# Mutating a nanobody against a Liquorilactobacillus protein

The target is a 4'-phosphopantetheinyl transferase domain-containing protein from Liquorilactobacillus.

Target sequence: MPLKVGVDLVTTARVKPLIDNQLAGFLQQFTANEQLEAAHCHDELLYFTERFAAKEAVLKSLNILIKREFFVEIETLNNGFGKPVPHISGSVKEIFTGKKLQQLDLSLSYENGFVIAIAVVN

Starting nanobody, numbered sequentially along the chain: QVQLQESGGGLVQAGGSLRLSCAASGHTSSTYVVGWFRQAPGKEREFVGAINTLIGATSYADSVKDRFTISRDNAKNTVYLEMNNLKPEDTAVYYCAAKKGGLRLSRDPDEYDYWGQGTQVTVSS

Structure prediction before any mutation:
Amino acid sequence: MPLKVGVDLVTTARVKPLIDNQLAGFLQQFTANEQLEAAHCHDELLYFTERFAAKEAVLKSLNILIKREFFVEIETLNNGFGKPVPHISGSVKEIFTGKKLQQLDLSLSYENGFVIAIAVVN
Amino acid sequence: QVQLQESGGGLVQAGGSLRLSCAASGHTSSTYVVGWFRQAPGKEREFVGAINTLIGATSYADSVKDRFTISRDNAKNTVYLEMNNLKPEDTAVYYCAAKKGGLRLSRDPDEYDYWGQGTQVTVSS
């Protein structure tokens, strides 16, 4: 299976008004575990920007049309060492396994209000 | 504008229990984080605990963990602080506070935008 890559770039400036003014609706795109992690993190704006970018990067790596209902099926939580670890479920998982993919990995970086998310599948 | 009103304070013997209420009114549509703080005479205001009323997540100061529980009744716009196994060092004026927005359970009183007037809790030995 060839390696596939998805990349997404999201600014914290794009996410801030969603947190400030539209939080309940925005949260529908995040899992209960992501919301709980956000409640205990040190920088919730960065946290949400990273998870939003991660969801888009994963969908791009699978070459499927991005729909908001898919976002809750792509969950990224920190492990015991603070590393973001992606998990997929539902329809996204079915597409992943139907393409005979076995591995998904994610890397996030942040600088000067920009978050980049890179998803790699094979 | 959000108005917060604490109630339920009073005098209780050590080992006893009290439940405080924090009732919110006004423009509460974005105020999901409610914190409890306390201030004893001659001391700085200290964090007790906080709840996110949208998702139910809670956080507590170590000194009250396992003795105090924060809960919510969203239909009444009310948050509760249930205090069990009270000790004389819990004697303080208790304040509830709310953040204007966000989910994060902050321990820093400077991140809270709205404050109640406080209710006295006195624990006698």

All structures and all effects of mutation described here are computed, not measured.

## Round 1: Tyr32 to Arg, Leu54 to Phe

The binder's Tyr32, in CDR1, packs against target Leu23, while Leu54, in CDR2, grazes target Ala24 and Leu27. This variant is predicted to bind far worse than the starting design, which remains the parent. No reliable pose emerges. Charge or extra bulk may suit this hydrophobic patch poorly.

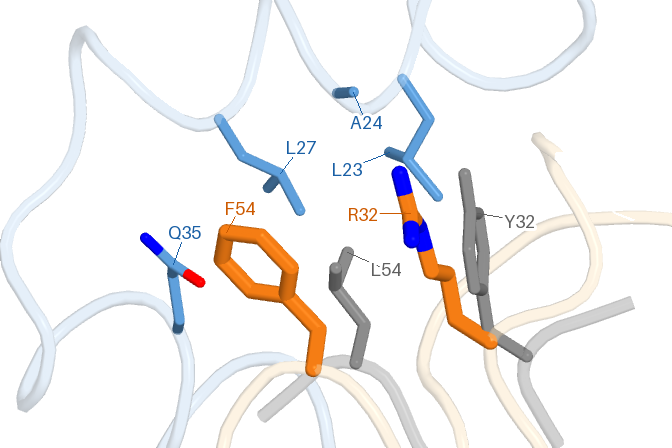
Tyr32 to Arg and Leu54 to Phe near target Leu23, Ala24 and Leu27, with old side chains gray, new ones orange and target residues blue. Each close-up shows one of several predicted models, with close polar atoms joined by dashes; the text goes by what most predictions agree on, which may be fewer bonds.

## Round 2: Leu103 to Ile, Arg104 to Asn

In CDR3, Leu103 contacts target Leu23, Leu27 and Phe48, and Arg104 lies against target Cys41, His42 and Glu44. Both hydrogen-bond to that glutamate through their backbones. The pair appears inconsequential for predicted binding and is not kept.

Ile103 trades target Leu23 for Gln35, Ala38 and Ala39, and Asn104 hydrogen-bonds to the target backbone at Ala39 and Cys41. The bonds to Glu44 survive, which may explain the tolerance.

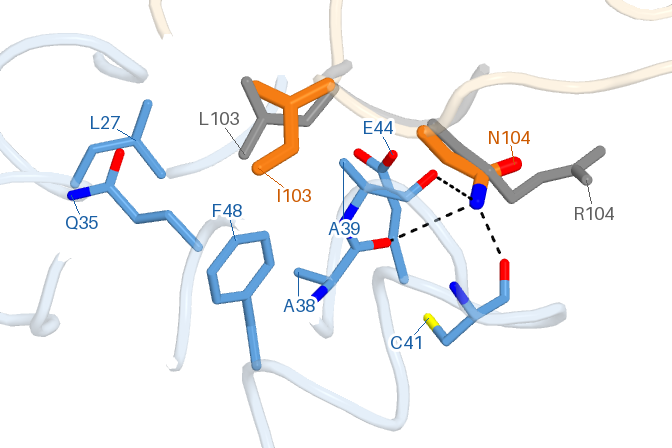
Leu103 to Ile and Arg104 to Asn among target Leu27, Ala39, Cys41, Glu44 and Phe48.

## Round 3: Leu103 to Thr, Arg104 to His

The same binder residues change, one reaching target Leu23, Leu27 and Phe48, the other Cys41, His42 and Glu44. This variant is expected to bind more loosely than the parent and is dropped.

His104 keeps the arginine's neighbours and adds target His40. Thr103 gains a hydrogen bond to target Glu44 but loses Leu27 and Phe48, so a small polar residue probably underfills this greasy site.

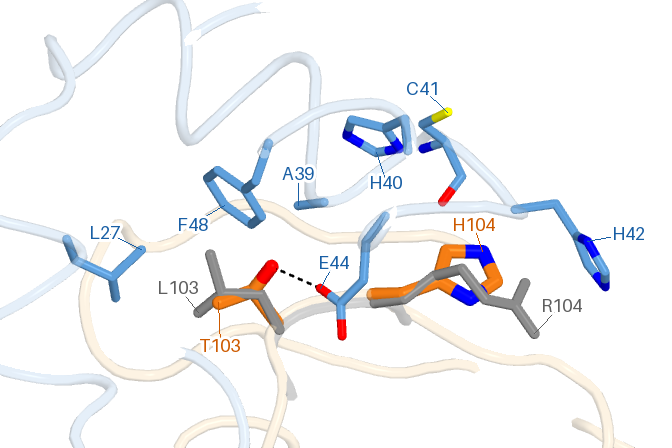
Leu103 to Thr and Arg104 to His near target Leu27, His40, Glu44 and Phe48.

## Round 4: Ile55 to Arg, Arg104 to Thr

Ile55, in CDR2, rests on target Gln35, and Arg104 on target Cys41, His42 and Glu44. With these mutations, predicted affinity falls sharply and the parent stands. The complex has no dependable pose, so neither mutation can be singled out.

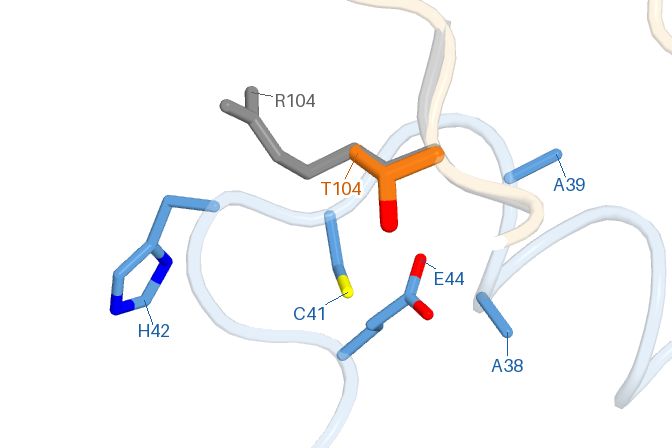
Arg104 to Thr, overlaid on the parent's pose beside target Cys41, His42 and Glu44.

## Round 5: Lys99 to Arg, Leu103 to Ile

Lys99, in CDR3, has no persistent target contact, while Leu103 sits against target Leu23, Leu27 and Phe48. The variant is predicted to bind better and becomes the parent.

Arg99 forms a salt bridge with target Glu44. Ile103 keeps its backbone bond and packs against target Leu27, Gln35, Ala38, Ala39, Glu44 and Phe48. Either the charge pairing or the branched side chain's fit could account for the gain.

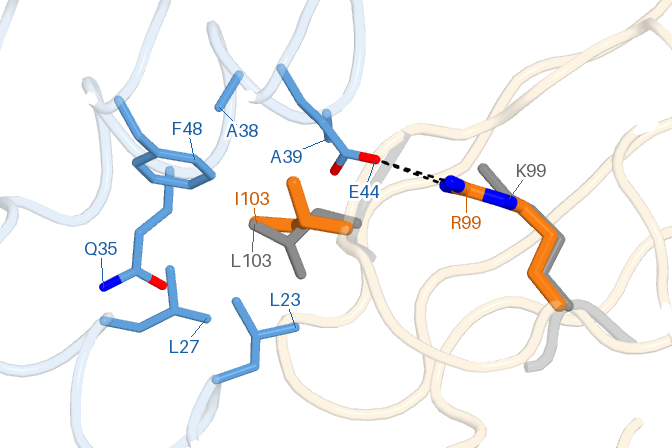
Lys99 to Arg and Leu103 to Ile with target Leu27, Gln35, Glu44 and Phe48.

## Round 6: Leu54 to Lys, Arg104 to Asp

In this parent, Leu54 touches target Ala24, and Arg104 still meets target Cys41, His42 and Glu44. The pair appears highly detrimental to predicted binding and is discarded. No convincing pose forms. Plausibly Asp104 repels target Glu44, or Lys54 puts charge against a nonpolar surface.

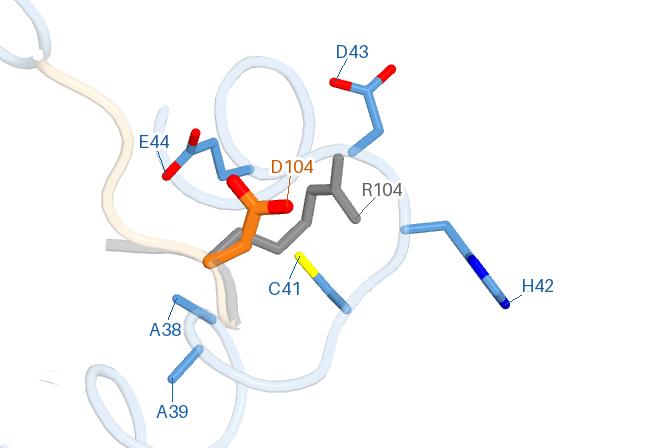
Arg104 to Asp, overlaid on the parent's pose near target His42, Asp43 and Glu44.

## Round 7: Ser30 to Arg, Tyr32 to His, Glu111 to Asp

Ser30 in CDR1 and Glu111 in CDR3 make no lasting contact, while Tyr32 leans on target Leu23. The variant is expected to bind about as well as the parent, which stays.

Arg30 packs against target Asn21 and hydrogen-bonds to it, His32 retains target Leu23, and Asp111 remains uninvolved. The binder's Ile103 exchanges packing on target Glu44 for Leu23. The smaller ring seems an adequate substitute, but the added hydrogen bond brings no evident net gain.

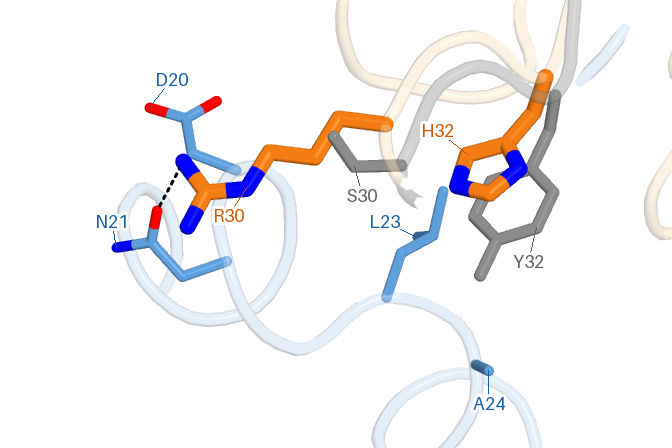
Ser30 to Arg and Tyr32 to His beside target Asn21 and Leu23.

## Round 8: Ala57 to Val, Ile103 to Leu

Ala57, in CDR2, brushes target Leu36, Ala39 and His40, and Ile103 occupies the site around target Leu27 and Phe48. Predicted affinity falls with these mutations, so the parent is retained.

Val57 packs on target Leu36. Leu103 regains target Leu23 but gives up packing on Ala38 and Glu44, and the binder's Leu105 stops packing on target Ala39. Together with round 5, this hints that isoleucine seats the loop better, though Val57 could be responsible.

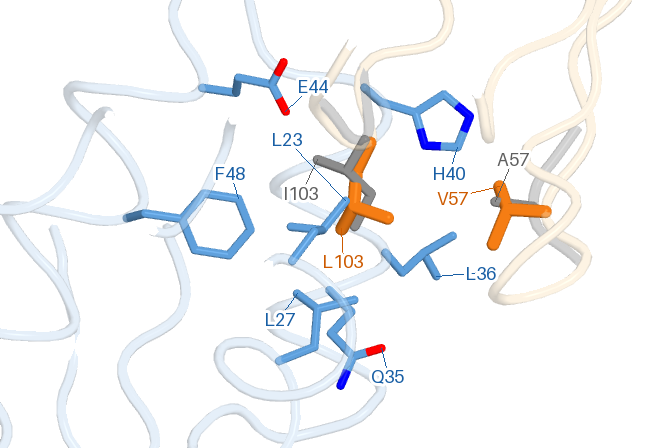
Ala57 to Val and Ile103 to Leu near target Leu27, Leu36 and Phe48.

## Round 9: Thr58 to Arg, Arg99 to Ser

Thr58, in CDR2, skims target His40, and Arg99 pairs with target Glu44. This variant is predicted to bind worse and is set aside.

Arg58 still only skims the histidine, and Ser99 has no stable contact. Ile103 shifts its packing from target Glu44 to Leu23, and Arg104 adds a hydrogen bond to the target's Cys41 backbone. Losing positive charge near Glu44 may be the cost, although Arg58 could contribute.

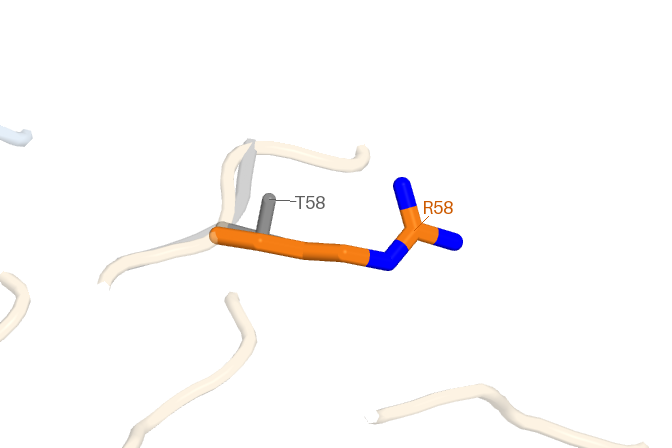
Thr58 to Arg, with no target residue close enough to draw.

## Round 10: Arg104 to Leu, Leu105 to Tyr

Arg104 lies along target Cys41, His42 and Glu44. Leu105, next in CDR3, packs on target Ala39 and shares a backbone-to-backbone hydrogen bond with it. The pair appears very damaging to predicted binding and is not kept. With no trustworthy pose, one can only suspect that Leu104 suits its polar surroundings badly or that Tyr105 crowds the helix.

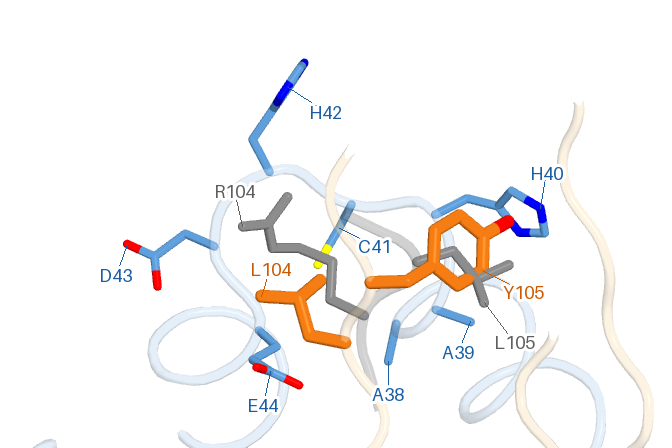
Arg104 to Leu and Leu105 to Tyr, overlaid on the parent's pose near target Ala39, His42 and Glu44.

## Round 11: Gly102 to Gln, Leu105 to Gln

Gly102, in CDR3, lightly touches target Ile19, Leu23 and Glu44, while Leu105 holds target Ala39. The variant is expected to bind much more loosely, and the parent stays. The pose is unresolved. Position 102 may lack room for a side chain, or position 105 may need leucine's nonpolar shape.

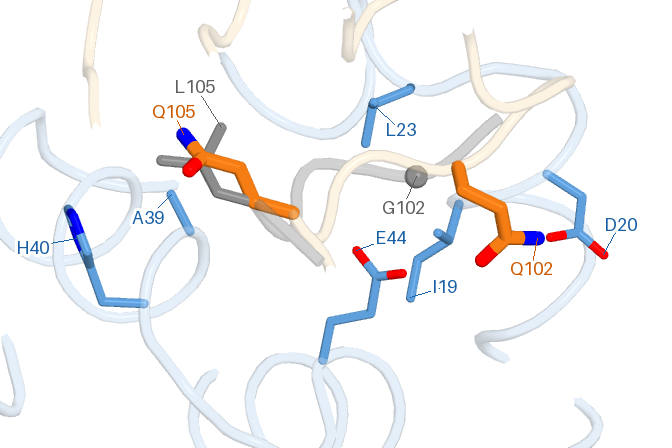
Gly102 to Gln and Leu105 to Gln, overlaid on the parent's pose by target Ile19, Leu23 and Ala39.

## Round 12: Gly101 to Arg, Gly102 to Gln, Leu105 to Thr

In CDR3, Gly101 grazes target Asp20, Gly102 grazes target Ile19, Leu23 and Glu44, and Leu105 sits on target Ala39. With these changes, predicted affinity drops steeply, and none is kept. Again there is no credible pose. Glycine allows backbone angles that other residues resist, so the loop may lose its shape, though Thr105 is also a suspect.

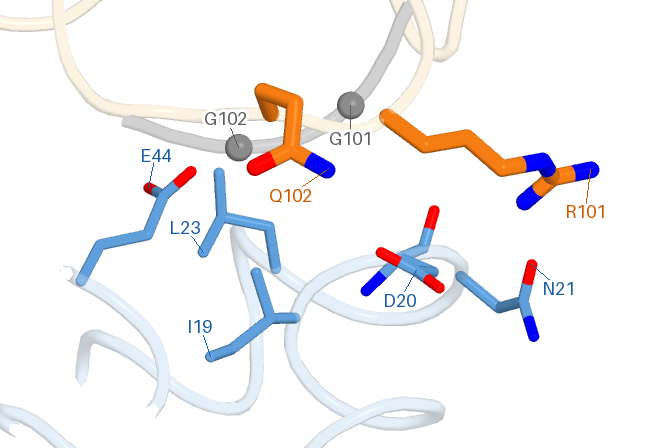
Gly101 to Arg and Gly102 to Gln, overlaid on the parent's pose near target Ile19, Asp20 and Leu23.

## Round 13: Ile55 to Tyr, Gly102 to Ile, Leu105 to Trp

Ile55 contacts target Gln35, Gly102 lies near target Leu23, and Leu105 meets target Ala39. This variant is predicted to bind far worse, leaving the parent unchanged. It cannot be placed with confidence. Every mutation adds bulk, so crowding is a reasonable guess.

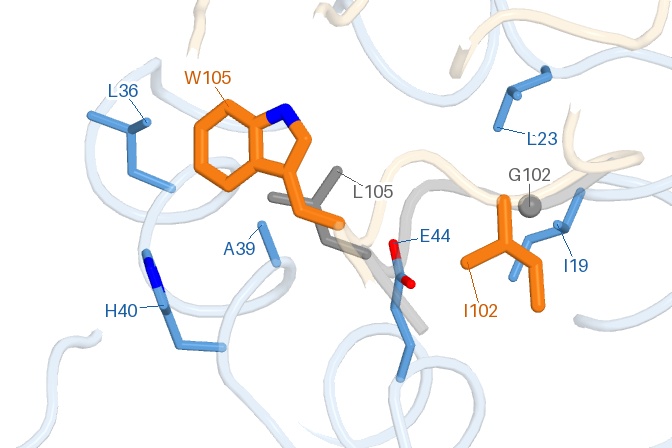
Gly102 to Ile and Leu105 to Trp with target Ile19, Leu23, Leu36 and Ala39.

## Round 14: Leu54 to Pro, Ser59 to Asn, Leu105 to Ser

Leu54 touches target Ala24, Ser59 in CDR2 brushes target His40, and Leu105 rests on target Ala39. The combination appears strongly detrimental to predicted binding and is dropped. No firm pose results. Proline could distort CDR2, and serine offers little of leucine's packing surface.

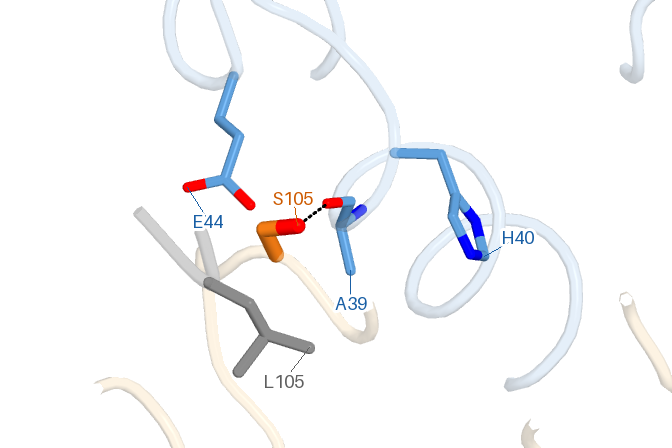
Leu105 to Ser beside target Ala39, His40 and Glu44.

## Round 15: Asn52 to Ala, Glu111 to Asp

Neither Asn52, in CDR2, nor Glu111 contacts the target consistently. The variant is expected to bind more tightly and becomes the parent.

The new residues make no steady contact either, and Ile103 loses packing on target Ala38 and Glu44, so the contacts do not explain the gain. An indirect effect on loop shape is possible.

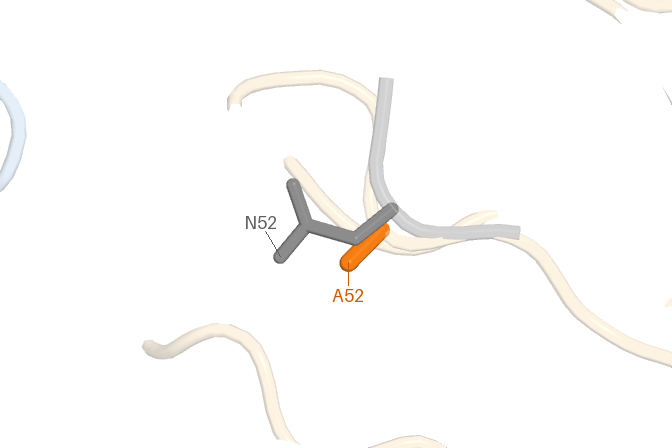
Asn52 to Ala, with no target residue near enough to show.

## Round 16: Ser30 to Arg, Tyr32 to His, Arg99 to Lys

Ser30 has no regular partner, Tyr32 packs on target Leu23, and Arg99 forms the salt bridge to target Glu44. With these mutations, predicted affinity rises, and all are kept.

Arg30 hydrogen-bonds to target Asn21 and His32 holds target Leu23, while Lys99 keeps the positive charge without a steady contact. The salt bridge is therefore dispensable here. The same CDR1 changes brought no net gain in round 7, so the improvement may depend on Ala52 or Lys99.

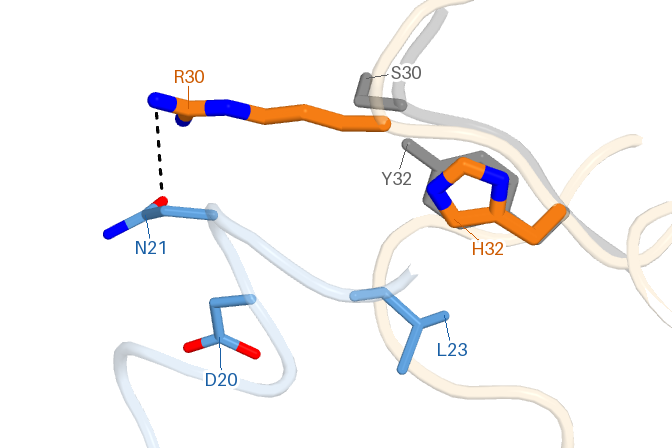
Ser30 to Arg and Tyr32 to His near target Asp20, Asn21 and Leu23.

## What the target wants

The best design comes from round 16 and carries Arg30, His32, Ala52, Ile103 and Asp111. It has a confidently modelled interface and is predicted to bind far better than the start.

Final sequence: QVQLQESGGGLVQAGGSLRLSCAASGHTSRTHVVGWFRQAPGKEREFVGAIATLIGATSYADSVKDRFTISRDNAKNTVYLEMNNLKPEDTAVYYCAAKKGGIRLSRDPDDYDYWGQGTQVTVSS

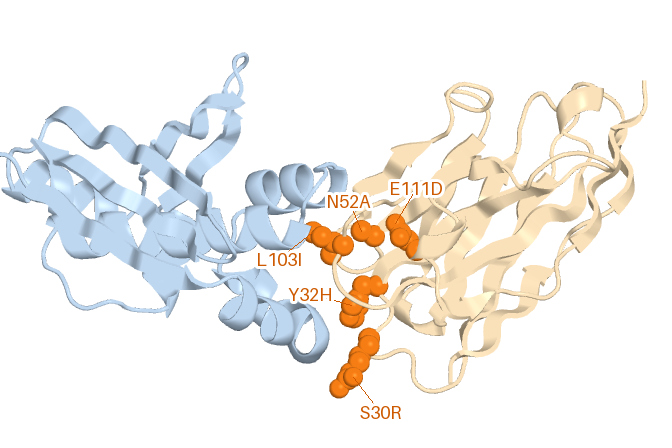
The final complex, with the target pale blue, the binder pale orange and side chains that differ from the start as orange spheres.

The predictions favor an interface centred on CDR3. Binder position 103 wants a hydrophobic side chain, apparently isoleucine, against target Leu27, Gln35, Ala39 and Phe48. The backbones of 103 and 104 hydrogen-bond to target Glu44, and that of Leu105 to target Ala39. Arginine suits 104, with asparagine tolerated alongside Ile103.

Around this core, the favored binder has Leu54 against target Leu23, Ala24 and Leu27, Ile55 on target Gln35, a ring at 32 on target Leu23, and Arg30 reaching target Asn21. Position 99 seems to prefer a positive residue, even without a salt bridge.

The predictions argue against a small polar residue at 103, an acid at 104, and replacing Leu54, Ile55, Gly101, Gly102 or Leu105. These changes were only tried in combination, so their individual costs remain uncertain.